Side-chain replacements in a minibinder designed against a YbjN domain-containing protein

Target, a YbjN domain-containing protein from Planctomycetales: MTDKTRMIACAVAMMLSTLGQAVAQQSTPPMSDEEQALEALLSEADVFYKKSYVEGSQRWEFKIAYSEAGETTMMAIFLRQIGTWGNGDPINIVYCWTRLTSEQPGPAAIKLVASLNDRLAMGNLSATEYGVFANMGIPMKGLTAPALDLALWQLHHNAIGVKGELDKMK

Starting minibinder, 65 residues: MKNKFIEALAKALGKTPDEIFDAFEDYQDYVLENGLSLNAETQDDFLKMVFGDSDELNDVLDEFR

The two are predicted to dock like this:
């Protein structure tokens, strides 16, 4: 519960940074070693992605078209540091998200989101002033391509299922 | 069928995978702007609208369904 709340805040912060007015930088920083490792995992999992530097968040983001059985979910992925290990190495979360609506949800939609959130095997939903989002956070340390793919698969199904329930509402 | 669906669409339609990726970004925006469901039906309709309703497109959609 607390971890899902932090992931929600991270998703909102990332979206706000892409809309914000950041001071323009003259050059794009190189990816960190961990960002390069994440890219390698996406490639190994055979996931179609594009990468870009997000100036407002000052980090690299991967946009993904995740497809299964002829249905496609557009996702974003980035690394979020949440602390440090005892040896000083960063504790990074691979944070994945997708947008399900563009408008602030009303009370009925918020209640539905809360109910559906309780039933997810992995990940969480965020009901924010900017819309409803599906999110997933996974530890970077020890992450394998099959484990990453499983997380993206689950996010894909969460997104389709929840979007379907939201669209049934009037 | 992660990259395989996009690659198959690109091949059938004479497009690059990047062009297909961009179409899916446009589809997501279209769904959100019009309050539509995110499912195979609306996706197929969008792809036919953008690329034309063709045997080549329909063959890929059937293969991966």
């Amino acid at each position: 519960m607390t971890d899902k709340t932090r992931m929600i805040a991270c998703a909102v912060a990332m979206m706000l940074s892409t809309l914000g007015q950041a001071v323009a930088q003259q050059s794009t920083p190189p990816m960190s070693d961990e960002e390069q490792a994440l890219e390698a995992l996406l490639s190994e999992a055979d996931v179609f992605y594009k990468k870009s530097y997000v100036e407002g968040s000052q980090r690299w983001e991967f946009k993904i078209a995740y497809s299964e059985a002829g249905e496609t979910t557009m996702m974003a992925i980035f690394l979020r540091q949440i602390g440090t290990w005892g040896n000083g190495d960063p504790i990074n979360i691979v944070y994945c998200w997708t947008r399900l609506t563009s408008e602030q949800p009303g009370p009925a939609a918020i209640k539905l989101v809360a109910s559906l959130n309780d039933r997810l095997a992995m990940g969480n939903l965020s009901a924010t002033e900017y819309g409803v989002f599906a999110n997933m956070g996974i530890p970077m340390k020890g992450l394998t391509a099959p484990a990453l793919d499983l997380a993206l698969w689950q996010l894909h199904h969460n997104a389709i299922g929840v979007k379907g329930e939201l669209d049934k509402m009037k | 069928m992660k990259n395989k669906f996009i690659e198959a669409l690109a091949k059938a339609l004479g497009k690059t995978p990047d062009e297909i990726f961009d179409a899916f970004e446009d589809y997501q925006d279209y769904v959100l702007e019009n309050g539509l469901s995110l499912n195979a039906e609306t996706q197929d309709d969008f792809l036919k609208m953008v690329f034309g309703d063709s045997d080549e497109l329909n063959d890929v959609l059937d293969e991966f369904r």

The site centres on target strands bearing Lys50, Lys63 to Ser67, Glu71, Thr72, Met74 and Arg99. An adjoining loop supplies Asp46 to Phe48, and helices supply Asp149, Lys163 and Asp167. The binder's second helix lies across the strands, while its N-terminus and first helix meet the loop. All structures and outcomes here are computed, and none has been measured in the laboratory. Each candidate carries one or two replacements in the binder and is compared with the baseline, the best design up to that point.

The first candidate has leucine in place of Phe64 and histidine in place of Arg65, and is predicted to bind less well than the baseline. Binder position 64 keeps its backbone hydrogen bond to the target's Gly70 and adds one to Ala69, while position 65 only grazes that loop with either side chain. Some packing shifts elsewhere, but the contacts offer no clear explanation. The starting design remains the baseline.

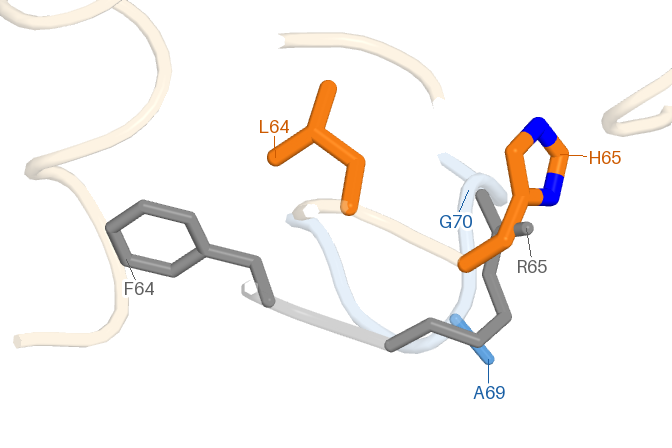
Leucine in place of Phe64 and histidine in place of Arg65 near target Ala69 and Gly70, with old side chains gray, new ones orange and target residues blue. The close-ups each come from a single predicted structure, whose polar contacts are dashed; only those that persist from model to model count as bonds in the text.

Leucine in place of Phe21, together with lysine in place of Gln28, lowers the predicted affinity. The binder's Phe21 ring packs against the target's Phe48, Lys50, Lys63, Ile64, Ala65 and Met74, whereas leucine reaches only Tyr49, Lys50 and Ile64. Lys28 also gives up the contact that glutamine makes with target Met74. Either loss could contribute, and the pair is not kept.

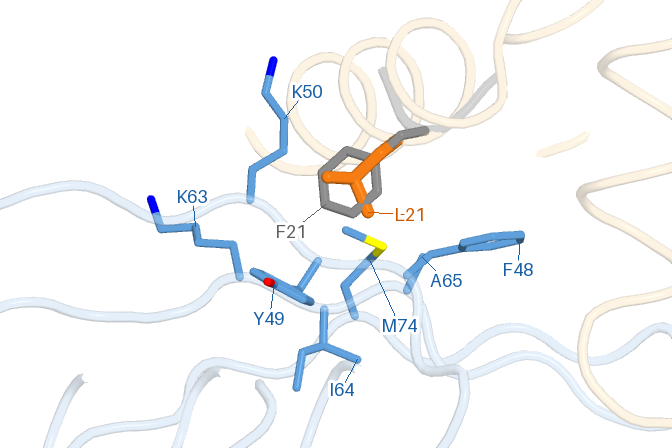
Leucine in place of Phe21, with target Phe48 to Lys50, Lys63 to Ala65 and Met74.

With arginine in place of Gln28, the modelled association deteriorates. Arginine still packs on the target's Met74, but the binder shifts, and its Phe5, Asp18 and Ala40 lose contacts with target Gly70, Lys50 and Glu71, respectively. A long, positively charged side chain may be hard to accommodate this near the target's Arg99. The baseline stands.

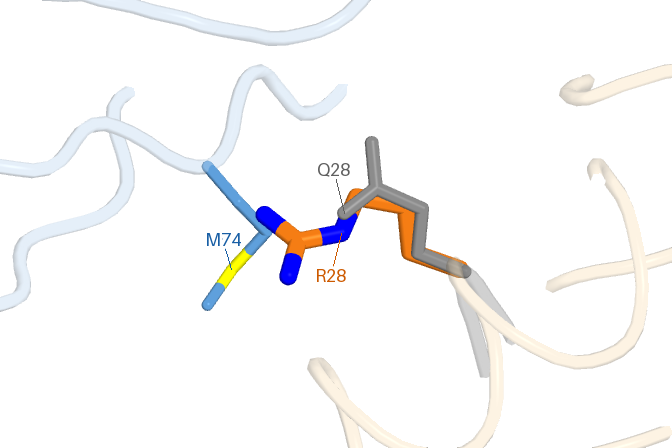
Arginine in place of Gln28 beside target Met74, with the old binder superposed on the new pose.

Glutamine in place of Leu32 registers as a drop in computed affinity. Leucine, toward the end of the second helix, packs on the target's Arg99, Leu100 and Thr101, while glutamine touches only Ser102. The binder's Leu38 moves from target Lys163 to Arg99 and Leu100. This patch appears to prefer a nonpolar partner to an amide, and Leu32 is retained.

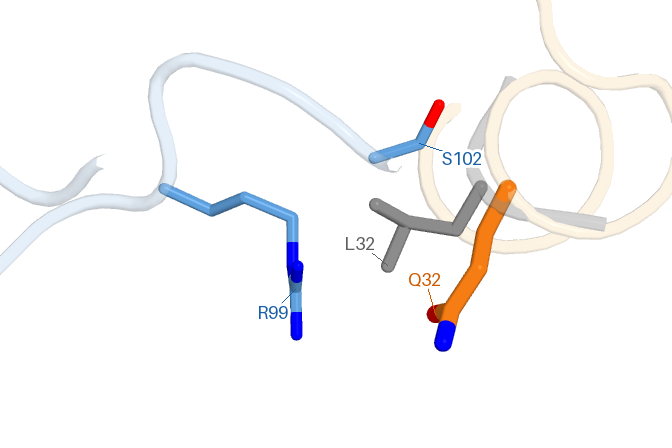
Glutamine in place of Leu32 near target Arg99 and Ser102, with the old binder superposed on the new pose.

The candidate with serine in place of Ala40 is predicted to bind about as well as the baseline. Both residues, in the third helix, pack on the target's Glu71 and hydrogen-bond to it through their backbone. That bond needs no particular side chain, which probably explains the tolerance for another small residue. The replacement is not carried forward.

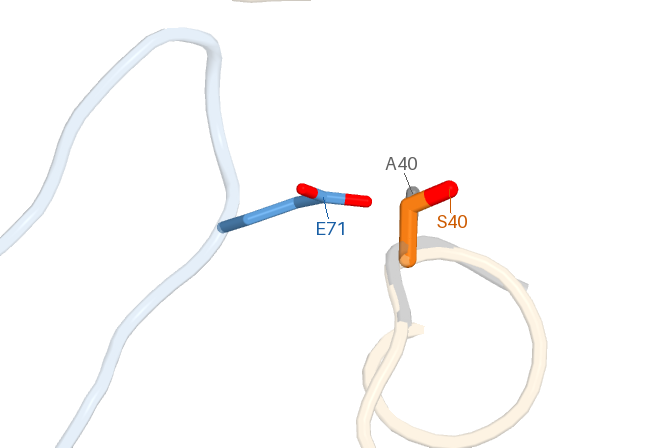
Serine in place of Ala40 beside target Glu71.

Introduced alone, leucine in place of Phe21 weakens the predicted affinity. Leucine touches the target's Phe48, Tyr49, Lys50 and Met74, but no longer the strand from Lys63 to Ala65. Since leucine is also hydrophobic, the likely shortfall is one of size and shape: a broad, flat ring spans this surface better than a branched chain. Phenylalanine stays.

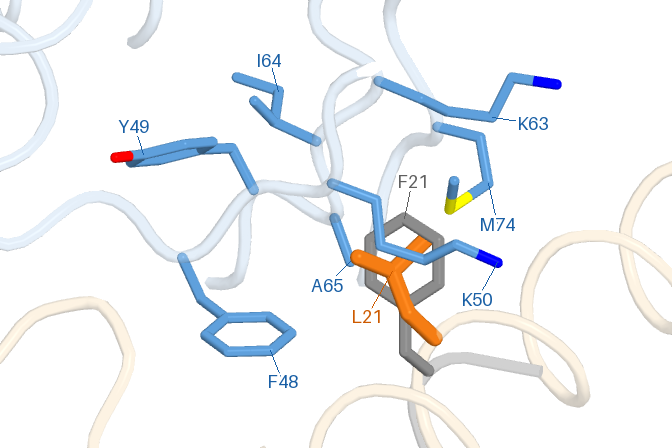
Leucine in place of Phe21, with target Phe48 to Lys50, Lys63 to Ala65 and Met74.

With methionine in place of Gln43 and isoleucine in place of Arg65, the modelled association deteriorates sharply, and no reliable bound arrangement emerges. In the baseline, Gln43 of the third helix hydrogen-bonds to the backbone of target Gly70 and Thr72, which a methionine side chain cannot reproduce. Arg65 scarcely meets the target, so the lost amide is the likelier cause, although it is not tested alone. Both replacements are dropped.

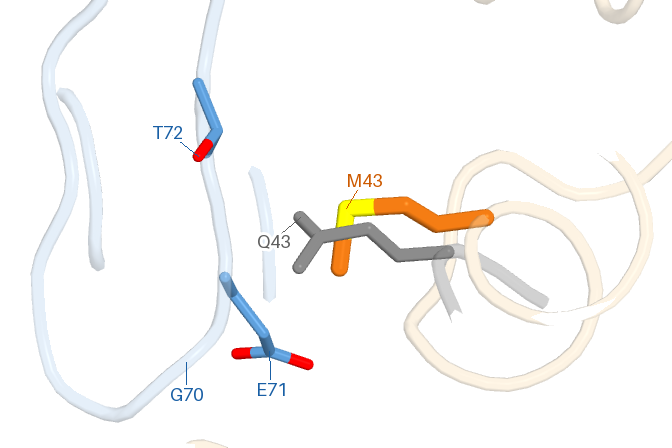
Methionine in place of Gln43, with target Gly70, Glu71 and Thr72.

Glutamate in place of Phe24, combined with valine in place of Leu36, brings the computed affinity down. Phe24 packs on the target's Thr72, whereas glutamate lies against Met74, a poor partner for a charge. Leu36 only brushes target Lys163 and Asp167, and valine instead forms a backbone hydrogen bond to Ser102. The whole binder shifts, and its Phe5 leaves target Ser67 and Gly70. The two effects cannot be separated, and the baseline is unchanged.

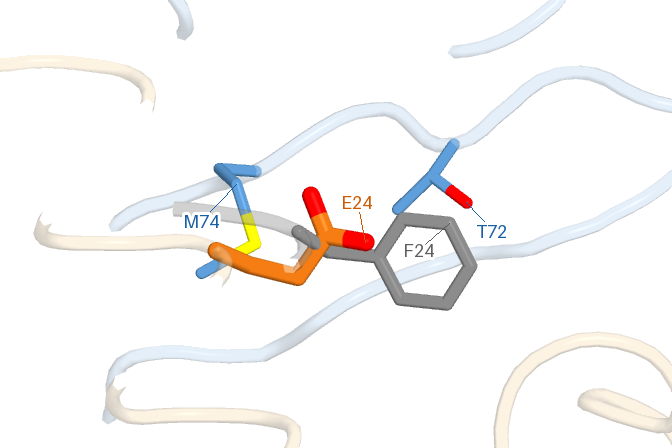
Glutamate in place of Phe24, with target Thr72 and Met74.

Lysine in place of Asn3 gives a predicted binder that is better than the baseline. Asparagine, at the start of the first helix, hydrogen-bonds to the backbone of target Asp46 and Phe48 and packs on Val47 and Phe48. Lysine packs along the whole stretch from Asp46 to Phe48 and makes a backbone-to-backbone hydrogen bond with Asp46. Its long carbon chain and positive tip plausibly suit a loop that is both hydrophobic and acidic. This candidate becomes the baseline.

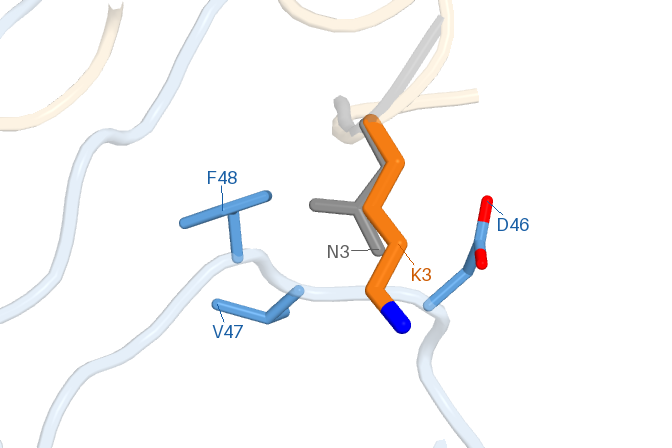
Lysine in place of Asn3, with target Asp46, Val47 and Phe48.

Tyrosine in place of Met1 and asparagine in place of Tyr27 together reduce the predicted affinity. Binder position 1 remains at the fringe of the site, and Asn27 loses the light touch that tyrosine has on target Thr72. The binder's Gln28 gains hydrogen bonds to target Thr98 and Arg99, while its Phe21 loses a contact with Tyr49. These small changes do not clearly account for the result, and the pair is set aside.

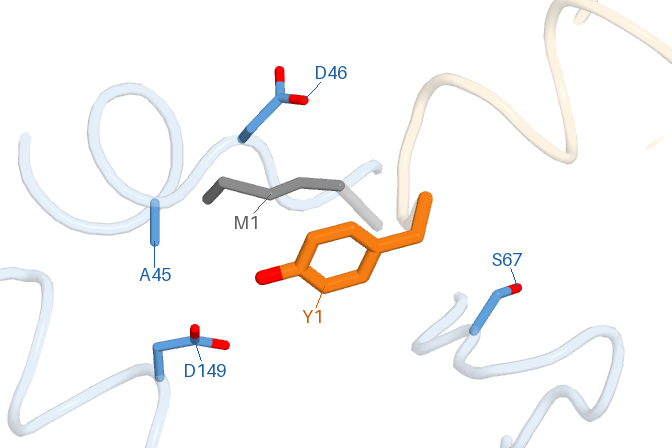
Tyrosine in place of Met1, with target Ala45, Asp46, Ser67 and Asp149.

With leucine in place of Phe21 and serine in place of Phe24, the modelled association falls off steeply, leaving no dependable placement of the binder. In the baseline these rings sit a helical turn apart and share the target's Met74, with Phe24 also covering Thr72. Removing both probably strips away too much of the hydrophobic core of the interface. Both phenylalanines are retained.

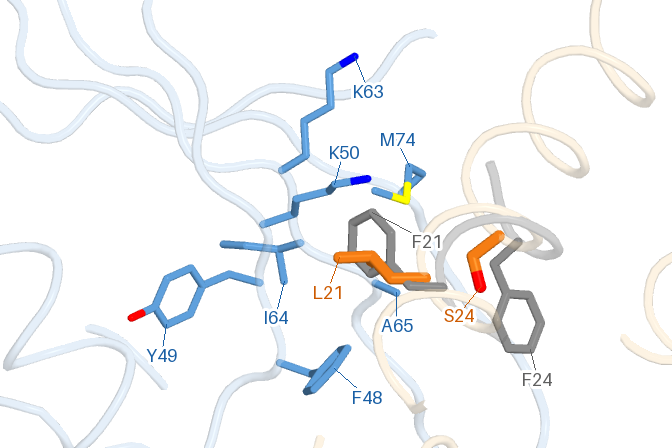
Leucine in place of Phe21 and serine in place of Phe24, with target Phe48 to Lys50, Lys63 to Ala65 and Met74.

Glutamate in place of Lys2, paired with isoleucine in place of Leu36, produces a large fall in computed affinity. Lys2 forms a salt bridge with the target's Asp149 and packs on Asp46, Val47 and Tyr66. Glutamate loses the bridge and only skims target Asp46 and Ser67, while binder position 36 stays marginal with either residue. Charge reversal beside the target's aspartates is the more plausible cause. Neither replacement is kept.

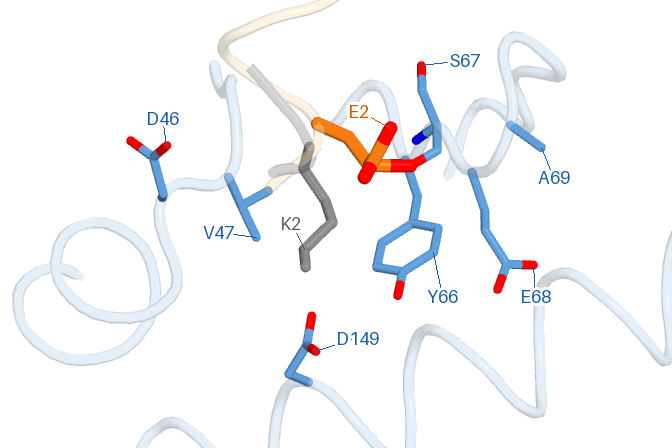
Glutamate in place of Lys2, with target Asp46, Val47, Tyr66 to Ala69 and Asp149.

The candidate with aspartate in place of Leu38 and isoleucine in place of Phe64 is predicted to bind less well than the baseline. Asp38 adds a salt bridge to the target's Lys163, on which leucine only packs, and Ile64 settles against target Ala69. However, the binder's Gln28 and Ala40 lose hydrogen bonds to target Met74 and Glu71. A new charge pair evidently does not guarantee a net gain, and the baseline stands.

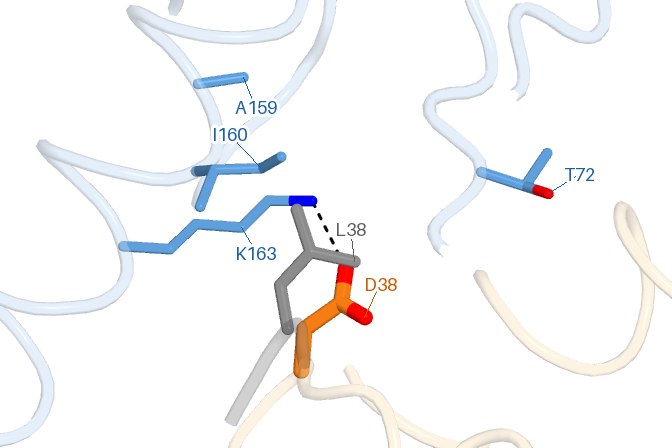
Aspartate in place of Leu38, with target Thr72, Ala159, Ile160 and Lys163.

Glutamate in place of Lys11 leaves the predicted affinity about the same. Neither residue has a lasting contact with the target from this part of the first helix, which probably explains why the charge reversal is tolerated. A backbone hydrogen bond from binder Gly35 to target Lys170 disappears without evident cost. The baseline keeps Lys11.

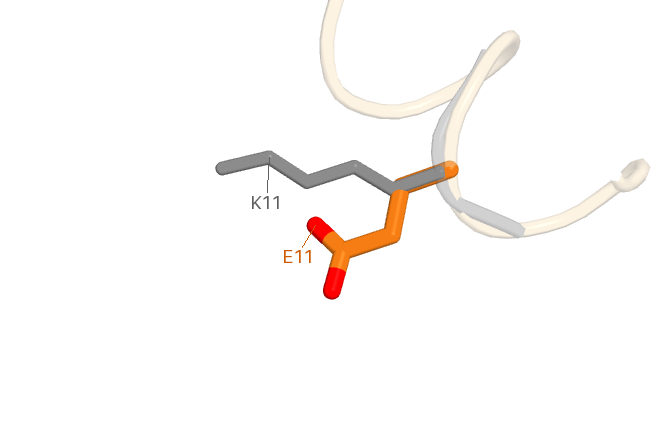
Glutamate in place of Lys11, with no target residue near enough to be drawn.

With tyrosine in place of Phe5 and histidine in place of Gln28, the modelled association improves. Tyr5 keeps the packing on the target's Ser67 but not on Gly70. His28 still packs on target Met74, and its hydrogen bond goes to the backbone of Arg99, where glutamine's goes to that of Met74. A compact, largely neutral ring may fit here more readily than arginine does, although the gain cannot be assigned to either replacement alone. Both enter the baseline.

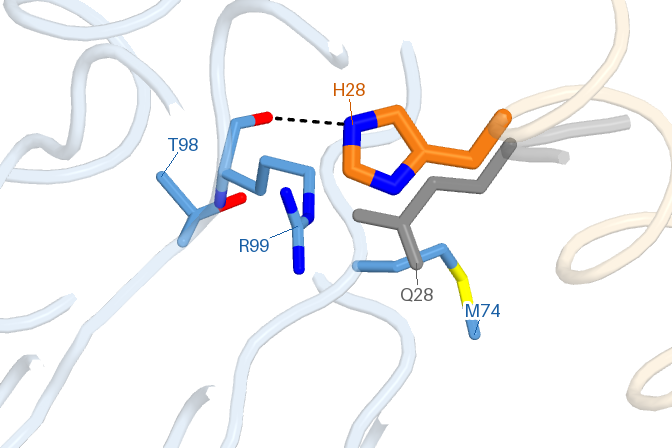
Histidine in place of Gln28, with target Met74, Thr98 and Arg99.

Tryptophan in place of Tyr27, together with proline in place of Glu56, raises the computed affinity. The larger indole ring packs on the target's Thr72, which tyrosine hardly reaches. Binder position 56, in the fourth helix, has no stable target contact before or after, so proline would presumably act through the binder's own fold. Elsewhere, binder Lys3 gains a salt bridge to target Asp46 and His28 packs on Arg99, while Gln43 loses its bond to Gly70. The individual contributions are unresolved, and the pair joins the baseline.

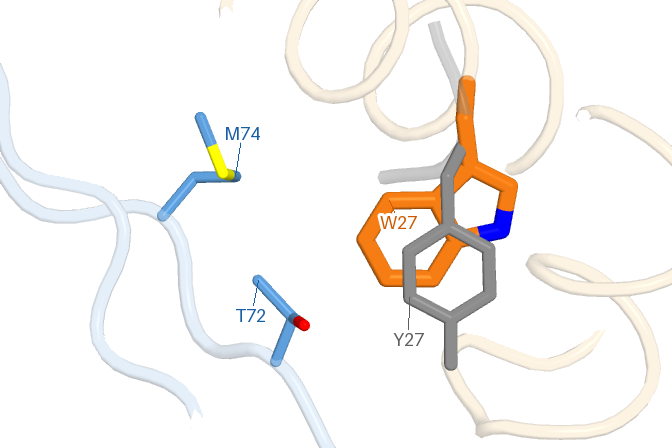
Tryptophan in place of Tyr27, with target Thr72 and Met74.

The candidate with serine in place of Ile6 and asparagine in place of Phe21 is predicted to bind far less well than the baseline, and the model cannot place it with confidence. Both original residues pack on the target's Phe48, from the first and second helices. Small polar side chains would presumably leave that ring and the adjacent strands poorly covered. The candidate is discarded.

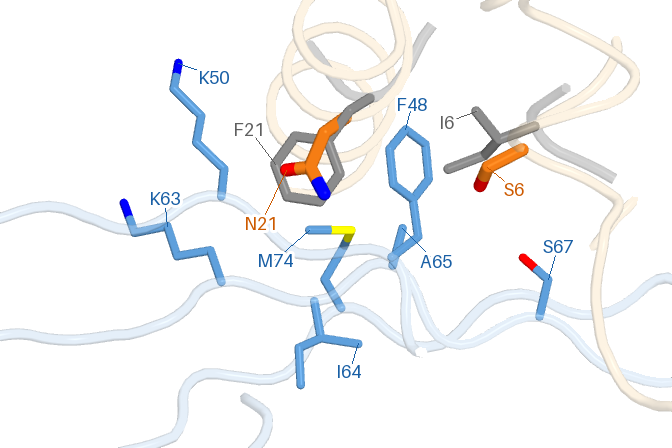
Serine in place of Ile6 and asparagine in place of Phe21, with target Phe48, Lys50, Lys63 to Ala65, Ser67 and Met74.

Histidine in place of Met1 and glutamine in place of Lys3 roughly conserve the predicted affinity. Gln3 keeps the packing on target Asp46, Val47 and Phe48, and trades the salt bridge to Asp46 for a hydrogen bond. His1 packs on and hydrogen-bonds to the same aspartate, which methionine only grazes. Neutral donors therefore seem able to stand in for the charge, at least in combination. The baseline is unchanged.

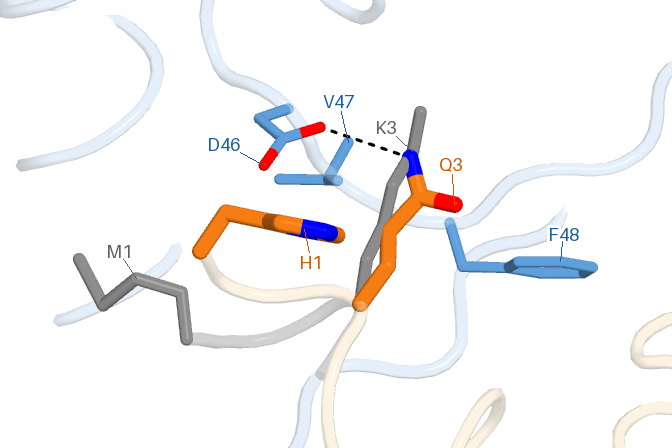
Histidine in place of Met1 and glutamine in place of Lys3, with target Asp46, Val47 and Phe48.

With leucine in place of Lys2 and asparagine in place of Ile6, the modelled association deteriorates greatly. Leu2 makes no sustained contact, forfeiting the salt bridge to target Asp149 and the packing on Val47 and Tyr66. Asn6 still meets the target's Phe48, but as a polar partner, and the binder's Lys3 loses its contact with that ring. Either replacement could loosen this end of the interface, and neither is kept.

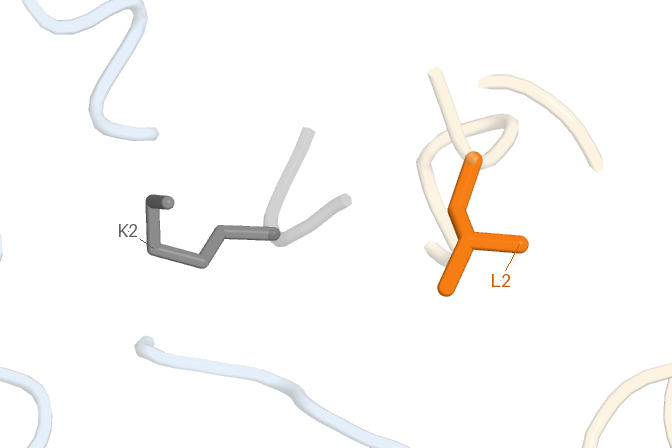
Leucine in place of Lys2, with the old binder superposed on the new pose and no target residue near enough to be drawn.

The best design overall carries lysine in place of Asn3, tyrosine in place of Phe5, tryptophan in place of Tyr27, histidine in place of Gln28 and proline in place of Glu56. It is predicted to bind far better than the starting design, with a confidently modelled interface.

Final minibinder: MKKKYIEALAKALGKTPDEIFDAFEDWHDYVLENGLSLNAETQDDFLKMVFGDSDPLNDVLDEFR

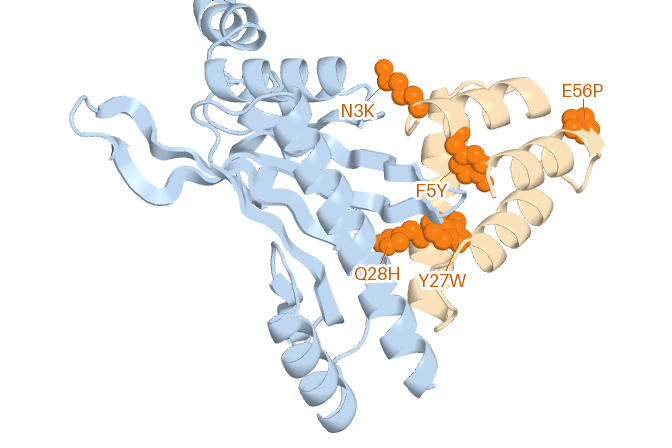
The final complex, with the target pale blue, the binder pale orange and the side chains that differ from the start shown as orange spheres.

Against this target, the predictions favor a hydrophobic face on the binder's second helix, with phenylalanine at position 21 spanning target Phe48, Lys63 to Ala65 and Met74, and leucine at 32 against Arg99 and Thr101. At the N-terminal end they favor a long side chain at position 3, either lysine or glutamine accompanied by His1, along target Asp46 to Phe48. Evidence from paired replacements also supports lysine at 2 facing target Asp149, isoleucine at 6 on Phe48, aromatic rings at 24 and 27 over Thr72, and a hydrogen-bonding glutamine at 43. Tyr5 and His28 are favored as a pair, and Pro56 only in the company of Trp27. The binder's Asp22 and Glu25 form salt bridges with target Lys50 and Lys63, but are untested, while positions 11 and 40 tolerate the replacements tried. The predictions argue against smaller or polar residues in the hydrophobic core, against arginine at 28, and against removing the positive charge at 2.